# Residue by Residue: A Minibinder Against a CheY-like Chemotaxis Protein

The target is a CheY-like chemotaxis protein from Burkholderiales; the sequence shown may be one domain of it.

Target sequence: MGTLKLPNKYDPTRLLLVDDEPEYIYWLIDYINSKGLEVALATNVAEAIAAADKTQFRGYIIDLNIPIGAWKPAFSVSKDLYEKYKGFYAIKYVRTQGNIGKNVIAYSAHYNGEIKSEIGTLYCNYIAKGRAEEFKTGINEILTRPLPEKFQLGSTREKVTVKKAPKKSIAVKP

Starting binder sequence: GPSVPGLTDEEYDQLMEALEAFLAARGLTLDTEDSEMSQEDLEEYVDFKVRKLVEMGKARERREQ

A model of the two together, with the target as the first chain:
């Protein structure tokens, strides 16, 4: 049940990265791993939503220019912007799951007045593709935010202090 | 207890109260499935929920400053 229910699971060790250009993302994954986080990958809106339904992530980095995939939208949006930048569906969806902070990031090579306005409406951060220092800053900001108090009471016990094997997390793609 | 790990108990209660009121005005409940809502009701609900969560996020940021 997507938009009417809130998830009850939280994974502080992983970020959800949504981008359909896999050659480009290798560096991004390496950087995230170097900060002690793992990556769940999605390449379209449907995959992103499926991943978000399984758990809340510590953060979300969502490319605006991605295909919808096999998703049958649980909601529609009357804005033409969403037809052009389908990643906004995924951003809006993860907002509905109780992600209220700026750990939700629009990651895009595109930036215009309409995109800026919607980013503001959704209260997300923006990182321009191709700007490595901005990406690093965005990741570090996620890491500096305190973990939810409720997580500290053992709700995700096996993931609280993950001294993880240095392995990249890559979602299976169709 | 914590039903949404990213929200305080107060934030969760505020959200649930607002969502229940919104849905009840339309004869719906928090147990209603997305597929049981008209597309118009679902779009309005999602918009309302997102606006409420964004408002809460802004309020949290101001408190933490």

Every structure and every effect on binding described here is computed; no laboratory measurement stands behind any of it.

## Helix 2 and the N-terminal loop

The starting design is the best design so far, and the first mutant carries one substitution in its helix 2: glutamate 43 to glutamine. Predicted affinity stays about the same, so the starting design is kept. Glu43 packs on the target's Ser76 and hydrogen-bonds to Ser76 and Ser78. Gln43 keeps the Ser76 contacts, adds a bond to that residue's backbone and loses Ser78. Glutamine is also polar, which probably explains why so little changes.

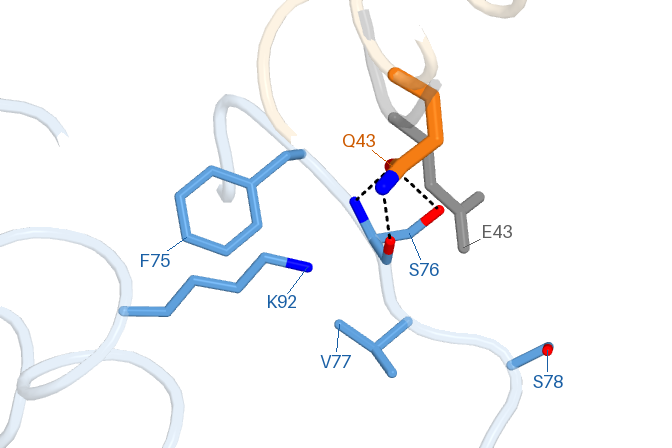
Glutamate 43 to glutamine beside target residues Phe75, Ser76 and Ser78, with the old side chain gray, the new one orange and the target blue. Here and below, any dashes link polar atoms that lie close in one sampled model; the description keeps to bonds found in a majority of the models.

The next mutant pairs two helix 2 substitutions, valine 54 to alanine and lysine 58 to phenylalanine. It is predicted to bind much more weakly, and neither is carried forward. Val54 packs on the target's Leu122 and Tyr123, whereas Ala54 reaches only Tyr123. Residue 58 packs on Tyr123 before and after. The smaller alanine may leave Leu122 poorly covered, but the pair cannot show which substitution does the harm.

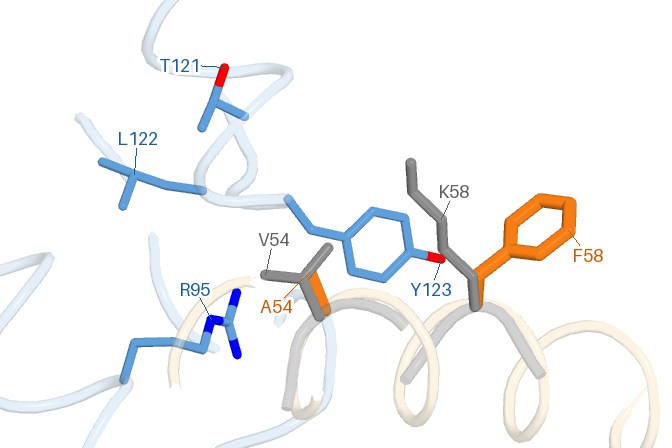
Valine 54 to alanine and lysine 58 to phenylalanine, near target residues Leu122 and Tyr123.

In the N-terminal loop, serine 3 to tryptophan is tried alone. No real change in affinity is expected, and Ser3 stays. The serine only grazes the target's Pro7 and Asn8, while Trp3 lies against Lys150 and Phe151. The contacts do not explain why this larger surface brings no predicted benefit.

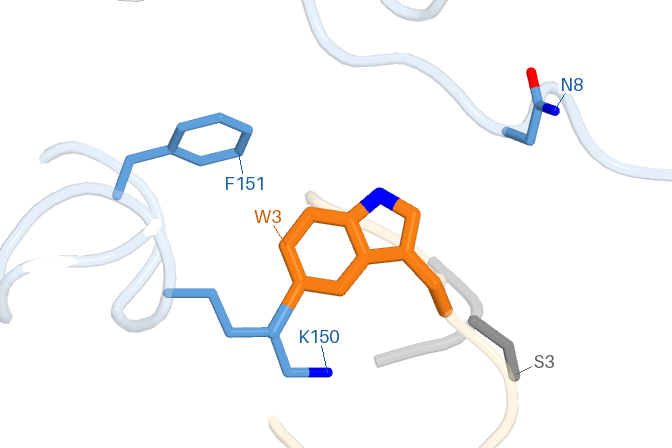
Serine 3 to tryptophan, with target residues Asn8, Lys150 and Phe151.

Position 43 returns with a nonpolar side chain: glutamate 43 to isoleucine. The prediction is again roughly level, and the best design so far keeps its glutamate. Ile43 has none of the hydrogen bonds to Ser76 and Ser78 and scarcely meets Ser76. Those bonds therefore seem to add little to the predicted affinity, perhaps because polar groups give up water to form them.

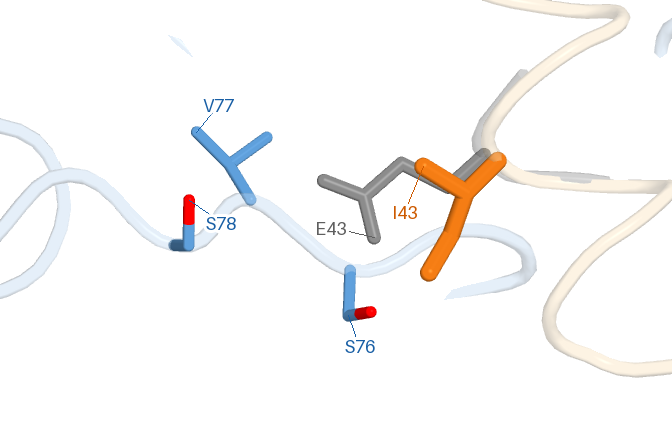
Glutamate 43 to isoleucine, facing target residues Ser76, Val77 and Ser78.

Another mutant combines leucine 7 to tryptophan, in the N-terminal loop, with glutamate 43 to asparagine. It is predicted to bind about as tightly as before, and it is set aside. Leu7 packs on the target's Ile100; Trp7 covers Ile100 and Gly98. Asn43 hydrogen-bonds to Ser76, much as glutamine does. The binder also shifts, with Pro5 trading Asn8 for Pro148, so small effects could be cancelling out.

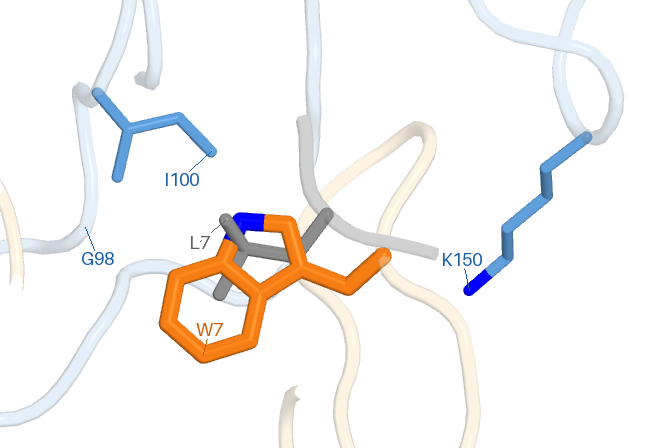
Leucine 7 to tryptophan, next to target residues Gly98 and Ile100.

## The middle of helix 2

Two substitutions come together here: tyrosine 45 to leucine and valine 50 to isoleucine. The mutant is expected to reduce affinity, and the best design so far is unchanged. Tyr45 packs on the target's Leu4, and Leu45 touches both Thr3 and Leu4. Val50 packs on Lys92 and Arg95; Ile50 keeps Lys92, gives up Arg95 and gains Thr96 and Leu122. These contacts do not account for the predicted loss, nor do they say which substitution causes it.

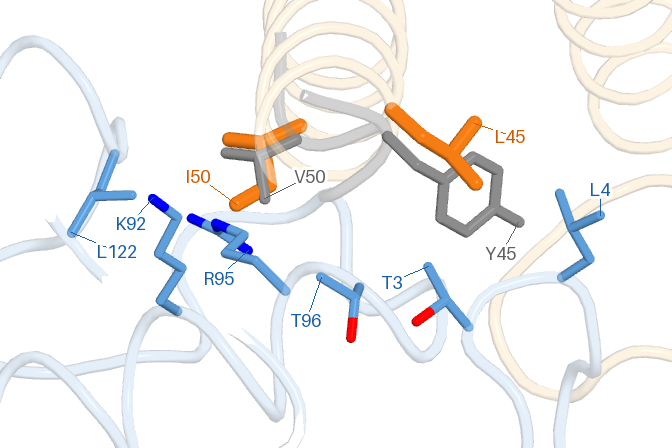
Tyrosine 45 to leucine and valine 50 to isoleucine, among target residues Leu4, Lys92, Arg95 and Leu122.

Next, lysine 49 to glutamate is paired with valine 54 to alanine. A large loss of affinity is predicted, and both substitutions are dropped. Lys49 packs on the target's Thr96 and hydrogen-bonds to the backbone of Thr3 and Thr96. In the mutant, neither Glu49 nor Ala54 is placed reliably enough to read its contacts. Reversing the charge at 49 may contribute, yet alanine 54 is also present in the earlier mutant with a large predicted loss.

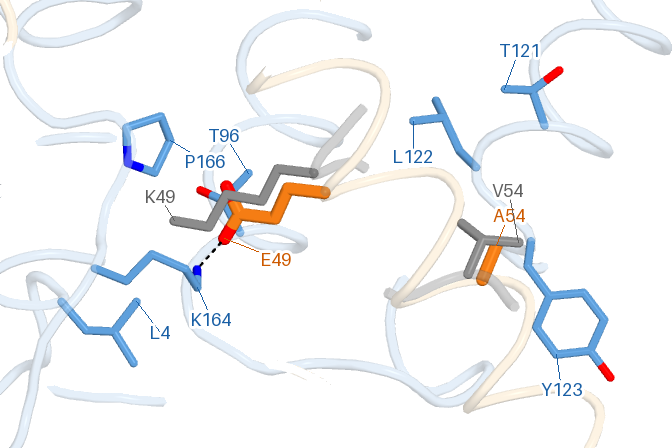
Lysine 49 to glutamate and valine 54 to alanine, near target residues Thr96, Leu122 and Tyr123.

Valine 46 to isoleucine is a smaller step on the same helix. Its predicted effect is negligible, so valine remains. Val46 packs on the target's Thr3, Phe75 and Lys92; Ile46 holds the first two and loses Lys92. Both side chains are nonpolar and similar in size, which may be why the prediction hardly moves.

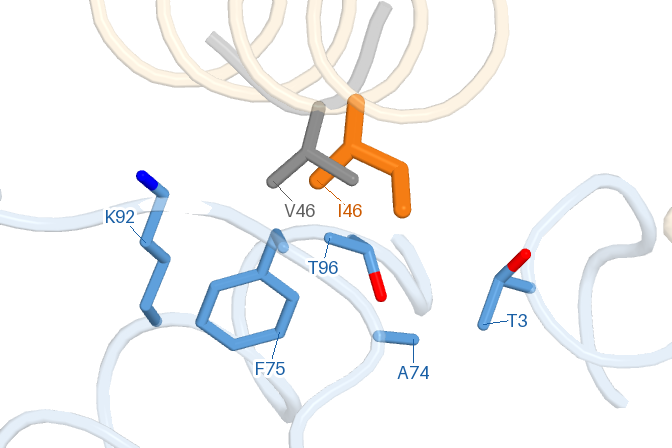
Valine 46 to isoleucine, with target residues Thr3, Phe75 and Lys92.

## The two loops

Back in the N-terminal loop, serine 3 to glycine is combined with valine 4 to isoleucine. This mutant is predicted to bind more tightly and becomes the best design so far. Gly3 has no steady contact with the target, and Ile4 packs on Leu6 just as Val4 did. The binder shifts, and Glu43 and Lys49 each lose a hydrogen bond. Nothing in these contacts explains the predicted gain, and it belongs to the pair.

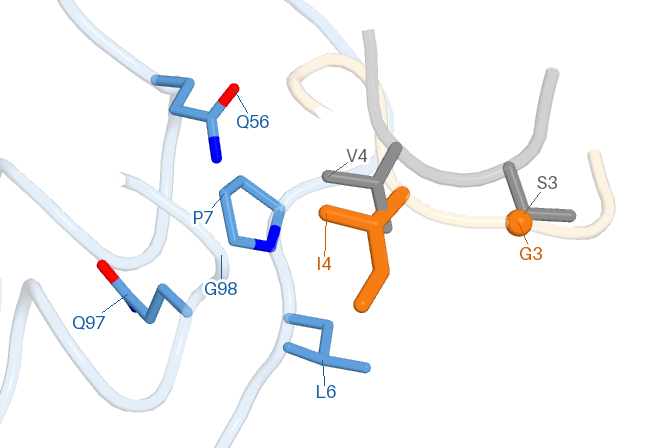
Serine 3 to glycine and valine 4 to isoleucine, around target residues Leu6, Pro7 and Gly98.

The loop before helix 2 is tested with aspartate 34 to leucine. Predicted affinity is nearly unchanged, and Asp34 is retained. In this version of the design, the aspartate only skims the target's first residues and Ala74, while Leu34 packs on Leu4. With so little contact to give up, the aspartate may be easy to replace here.

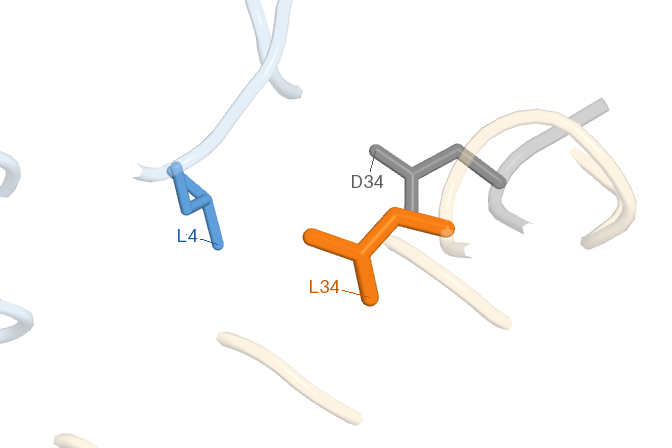
Aspartate 34 to leucine, with target residue Leu4.

## Helix 2 from end to end, and the loop before it

Two substitutions sit far apart on helix 2: leucine 42 to phenylalanine and lysine 58 to arginine. Together they are predicted to strengthen binding, and the best design so far now carries both. Leu42 packs on the target's Phe75; Phe42 packs on Leu4 and Ala74. Arg58 keeps the Tyr123 contact and adds a hydrogen bond to the backbone of Gly120. The binder shifts, Glu43 turns from Ser78 to Ser76, and a salt bridge from Asp9 to Lys150 disappears. The larger, aromatic Phe42 may help, but the credit is shared.

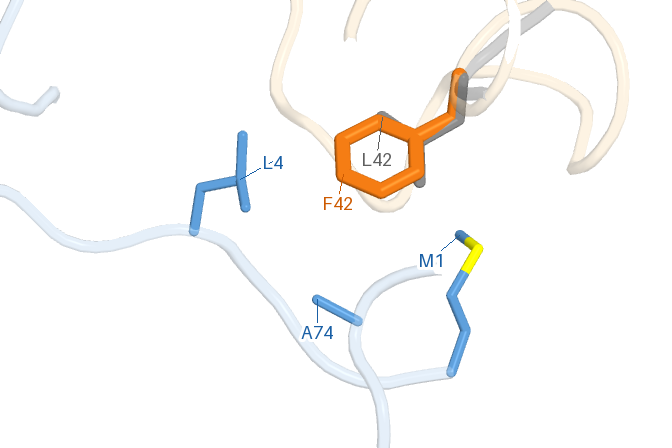
Leucine 42 to phenylalanine, packed near target residues Met1, Leu4 and Ala74.

Aspartate 34 to leucine is now repeated on this improved design. This time a severe loss of affinity is predicted, and the aspartate stays. Asp34 now packs on the target's Thr3 and hydrogen-bonds to the backbone of Leu4. Leu34 packs on Met1, Gly2 and Leu4 but cannot form that bond, a likely part of the cost. The same substitution can thus be harmless in one context and damaging in another.

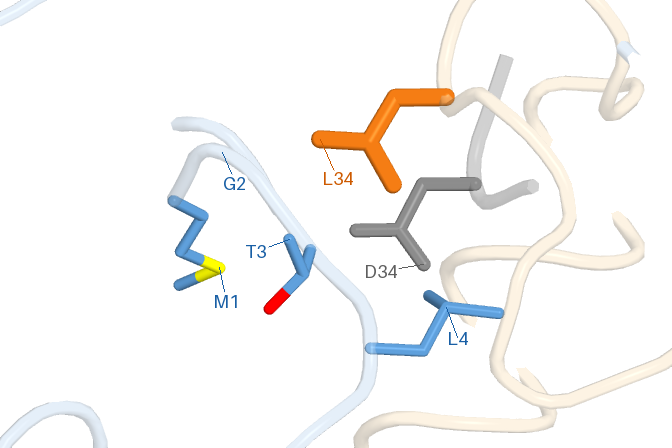
Aspartate 34 to leucine, against target residues Met1, Gly2, Thr3 and Leu4.

Leucine 19 to lysine, in helix 1, is paired with glutamate 64 to leucine, near the end of helix 2. The predicted affinity barely differs, and neither is adopted. Residue 19 has no steady contact either way, and residue 64 packs on the target's Pro146 in both forms. Asp34 loses its contacts with Thr3 and Leu4 as the binder shifts, a caution against resting too much on that one hydrogen bond.

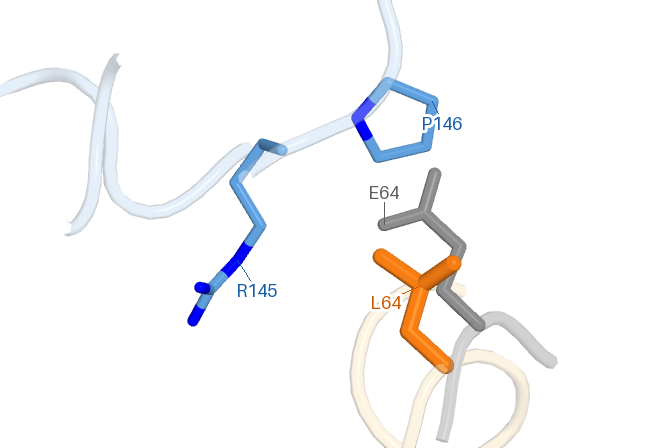
Glutamate 64 to leucine, beside target residues Arg145 and Pro146.

The following mutant joins glutamine 39 to phenylalanine with glutamate 64 to lysine. It is predicted to weaken binding and is not kept. Phe39 holds the target's Met1 and adds Ser76, while Glu43 loses its packing on Phe75. Lys64 still packs on Pro146 but brings a positive charge close to Arg145. That repulsion may be part of the problem, though Phe39 is not cleared.

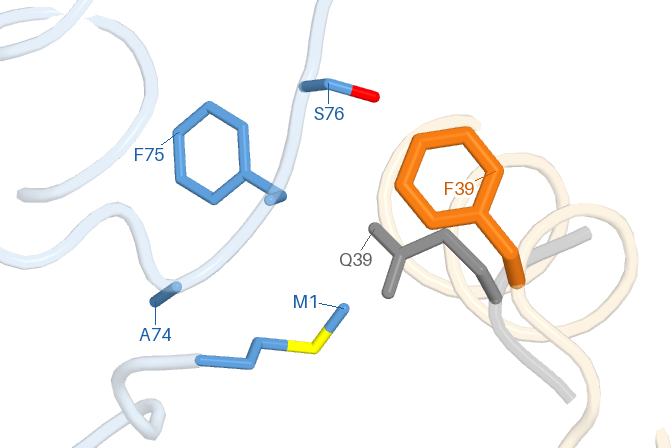
Glutamine 39 to phenylalanine, near target residues Met1, Phe75 and Ser76.

Arginine 58 to methionine is tested alone. Affinity is predicted to hold steady, and the arginine remains. Met58 still packs on the target's Tyr123 but has no hydrogen bond to the Gly120 backbone. That bond therefore seems to matter little, perhaps because the long side chain's packing does most of the work.

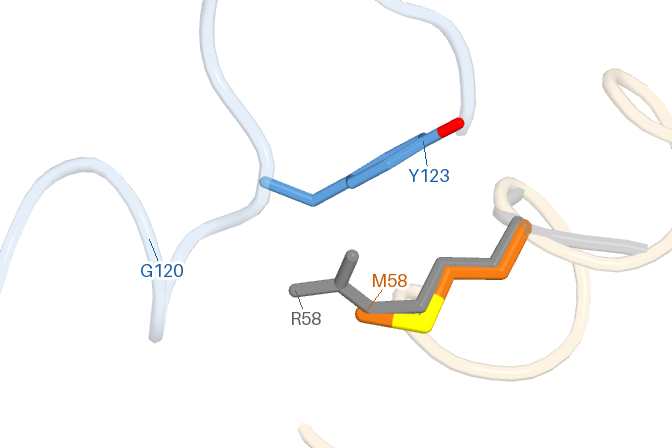
Arginine 58 to methionine, with target residues Gly120 and Tyr123.

## The N-terminal loop and the far end of helix 2

Proline 5 to lysine is combined with glutamate 64 to arginine. Predicted affinity decreases, and both are rejected. Pro5 packs on the target's Asn8 and Lys9, and its backbone hydrogen-bonds to Gln56; Lys5 packs on Tyr10 instead. Arg64 loses Pro146 and, like Lys64 before it, sits close to Arg145. Like charges may again contribute, but the two substitutions are not separated.

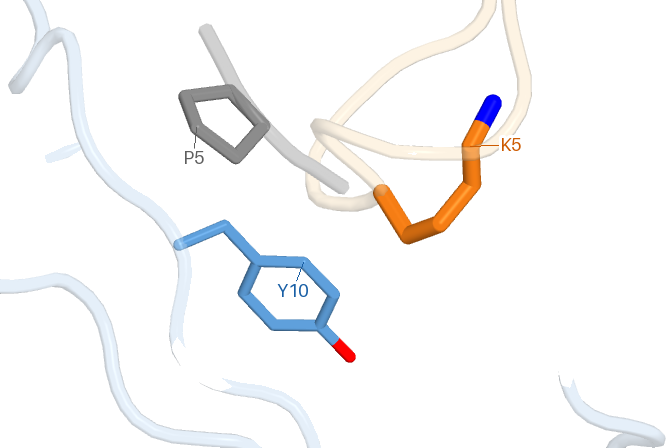
Proline 5 to lysine, packed on target residue Tyr10.

One place along the loop, glycine 6 to threonine is made by itself. It is predicted to enhance affinity and joins the best design so far. Gly6 has only slight contact with the target's Gln56 and Pro148. Thr6 packs on Tyr10, Gln56 and Pro148, and its side chain hydrogen-bonds to Gln56 and to the backbone of Gly98. Its own backbone also bonds to Gln56. Threonine offers both a methyl and a hydroxyl group where glycine has no side chain, which probably suits this mixed surface.

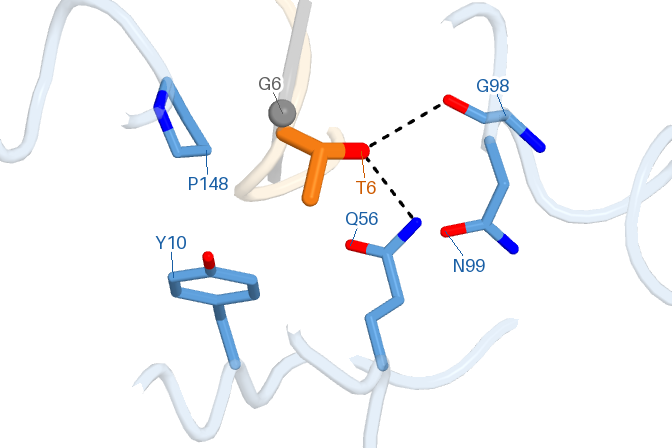
Glycine 6 to threonine, among target residues Tyr10, Gln56, Gly98 and Pro148.

Threonine 6 to aspartate then comes with phenylalanine 42 to leucine. Binding is predicted to be far weaker, so Thr6 and Phe42 both stay. Asp6 hydrogen-bonds to the backbone of the target's Ile100 but loses everything Thr6 touched. Leu42 only brushes Ala74 and Phe75. Aspartate lacks threonine's methyl group and adds a charge, a plausible handicap, though the return to leucine 42 may share the blame.

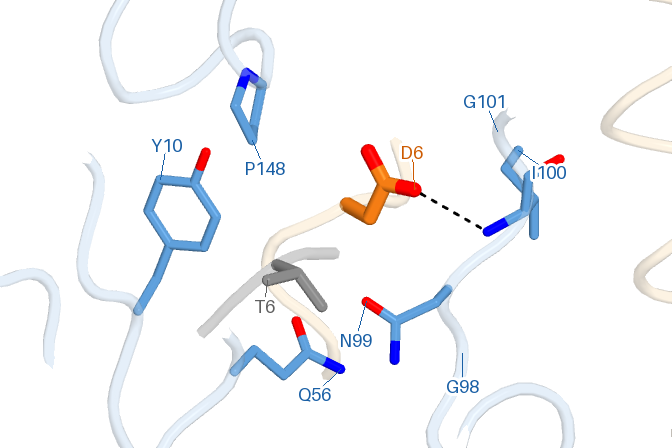
Threonine 6 to aspartate, with target residues Tyr10, Gln56, Ile100 and Pro148.

The best design overall carries glycine 3, isoleucine 4, threonine 6, phenylalanine 42 and arginine 58, and its predicted gain over the starting design is large.

Final binder sequence: GPGIPTLTDEEYDQLMEALEAFLAARGLTLDTEDSEMSQEDFEEYVDFKVRKLVEMGRARERREQ

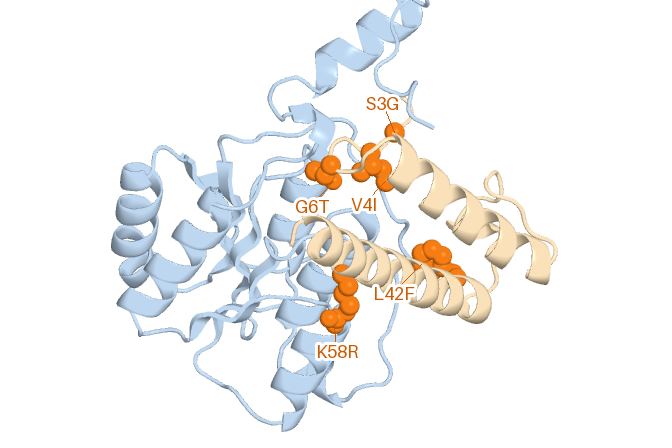
The whole final complex, target pale blue and binder pale orange, with the changed side chains as orange spheres.

## What this target wants from a binder

The predictions favor a binder that grips with its N-terminal loop and helix 2. Position 6 gives the clearest lesson, since its gain comes from a single substitution: a small side chain that both packs and hydrogen-bonds suits the pocket of Tyr10, Gln56, Gly98 and Pro148. Proline looks sensible at 5, and the glycine 3 and isoleucine 4 pair is favored without a clear reason.

On helix 2, an aromatic side chain at 42 is favored near Leu4 and Ala74, though it is never tested alone. Valine at 54 looks worth keeping over Leu122 and Tyr123, because both mutants with alanine there show large predicted losses, each alongside another change. Lysine at 49 is the safer choice beside Thr96. Position 58 accepts arginine or methionine, long side chains that reach Tyr123. Positions 43 and 46 tolerate change and offer little to gain from the substitutions tried.

Asp47 and Glu61 form modelled salt bridges with Lys92 and Arg145, but neither is tested. Positive charge at 64, close to Arg145, is best avoided: both mutants carrying it are predicted to bind more weakly, while leucine there is neutral. Aspartate at 34 should be kept in the final context. The wider lesson is to recheck a substitution whenever the design around it changes, and not to assume that more contact means tighter predicted binding.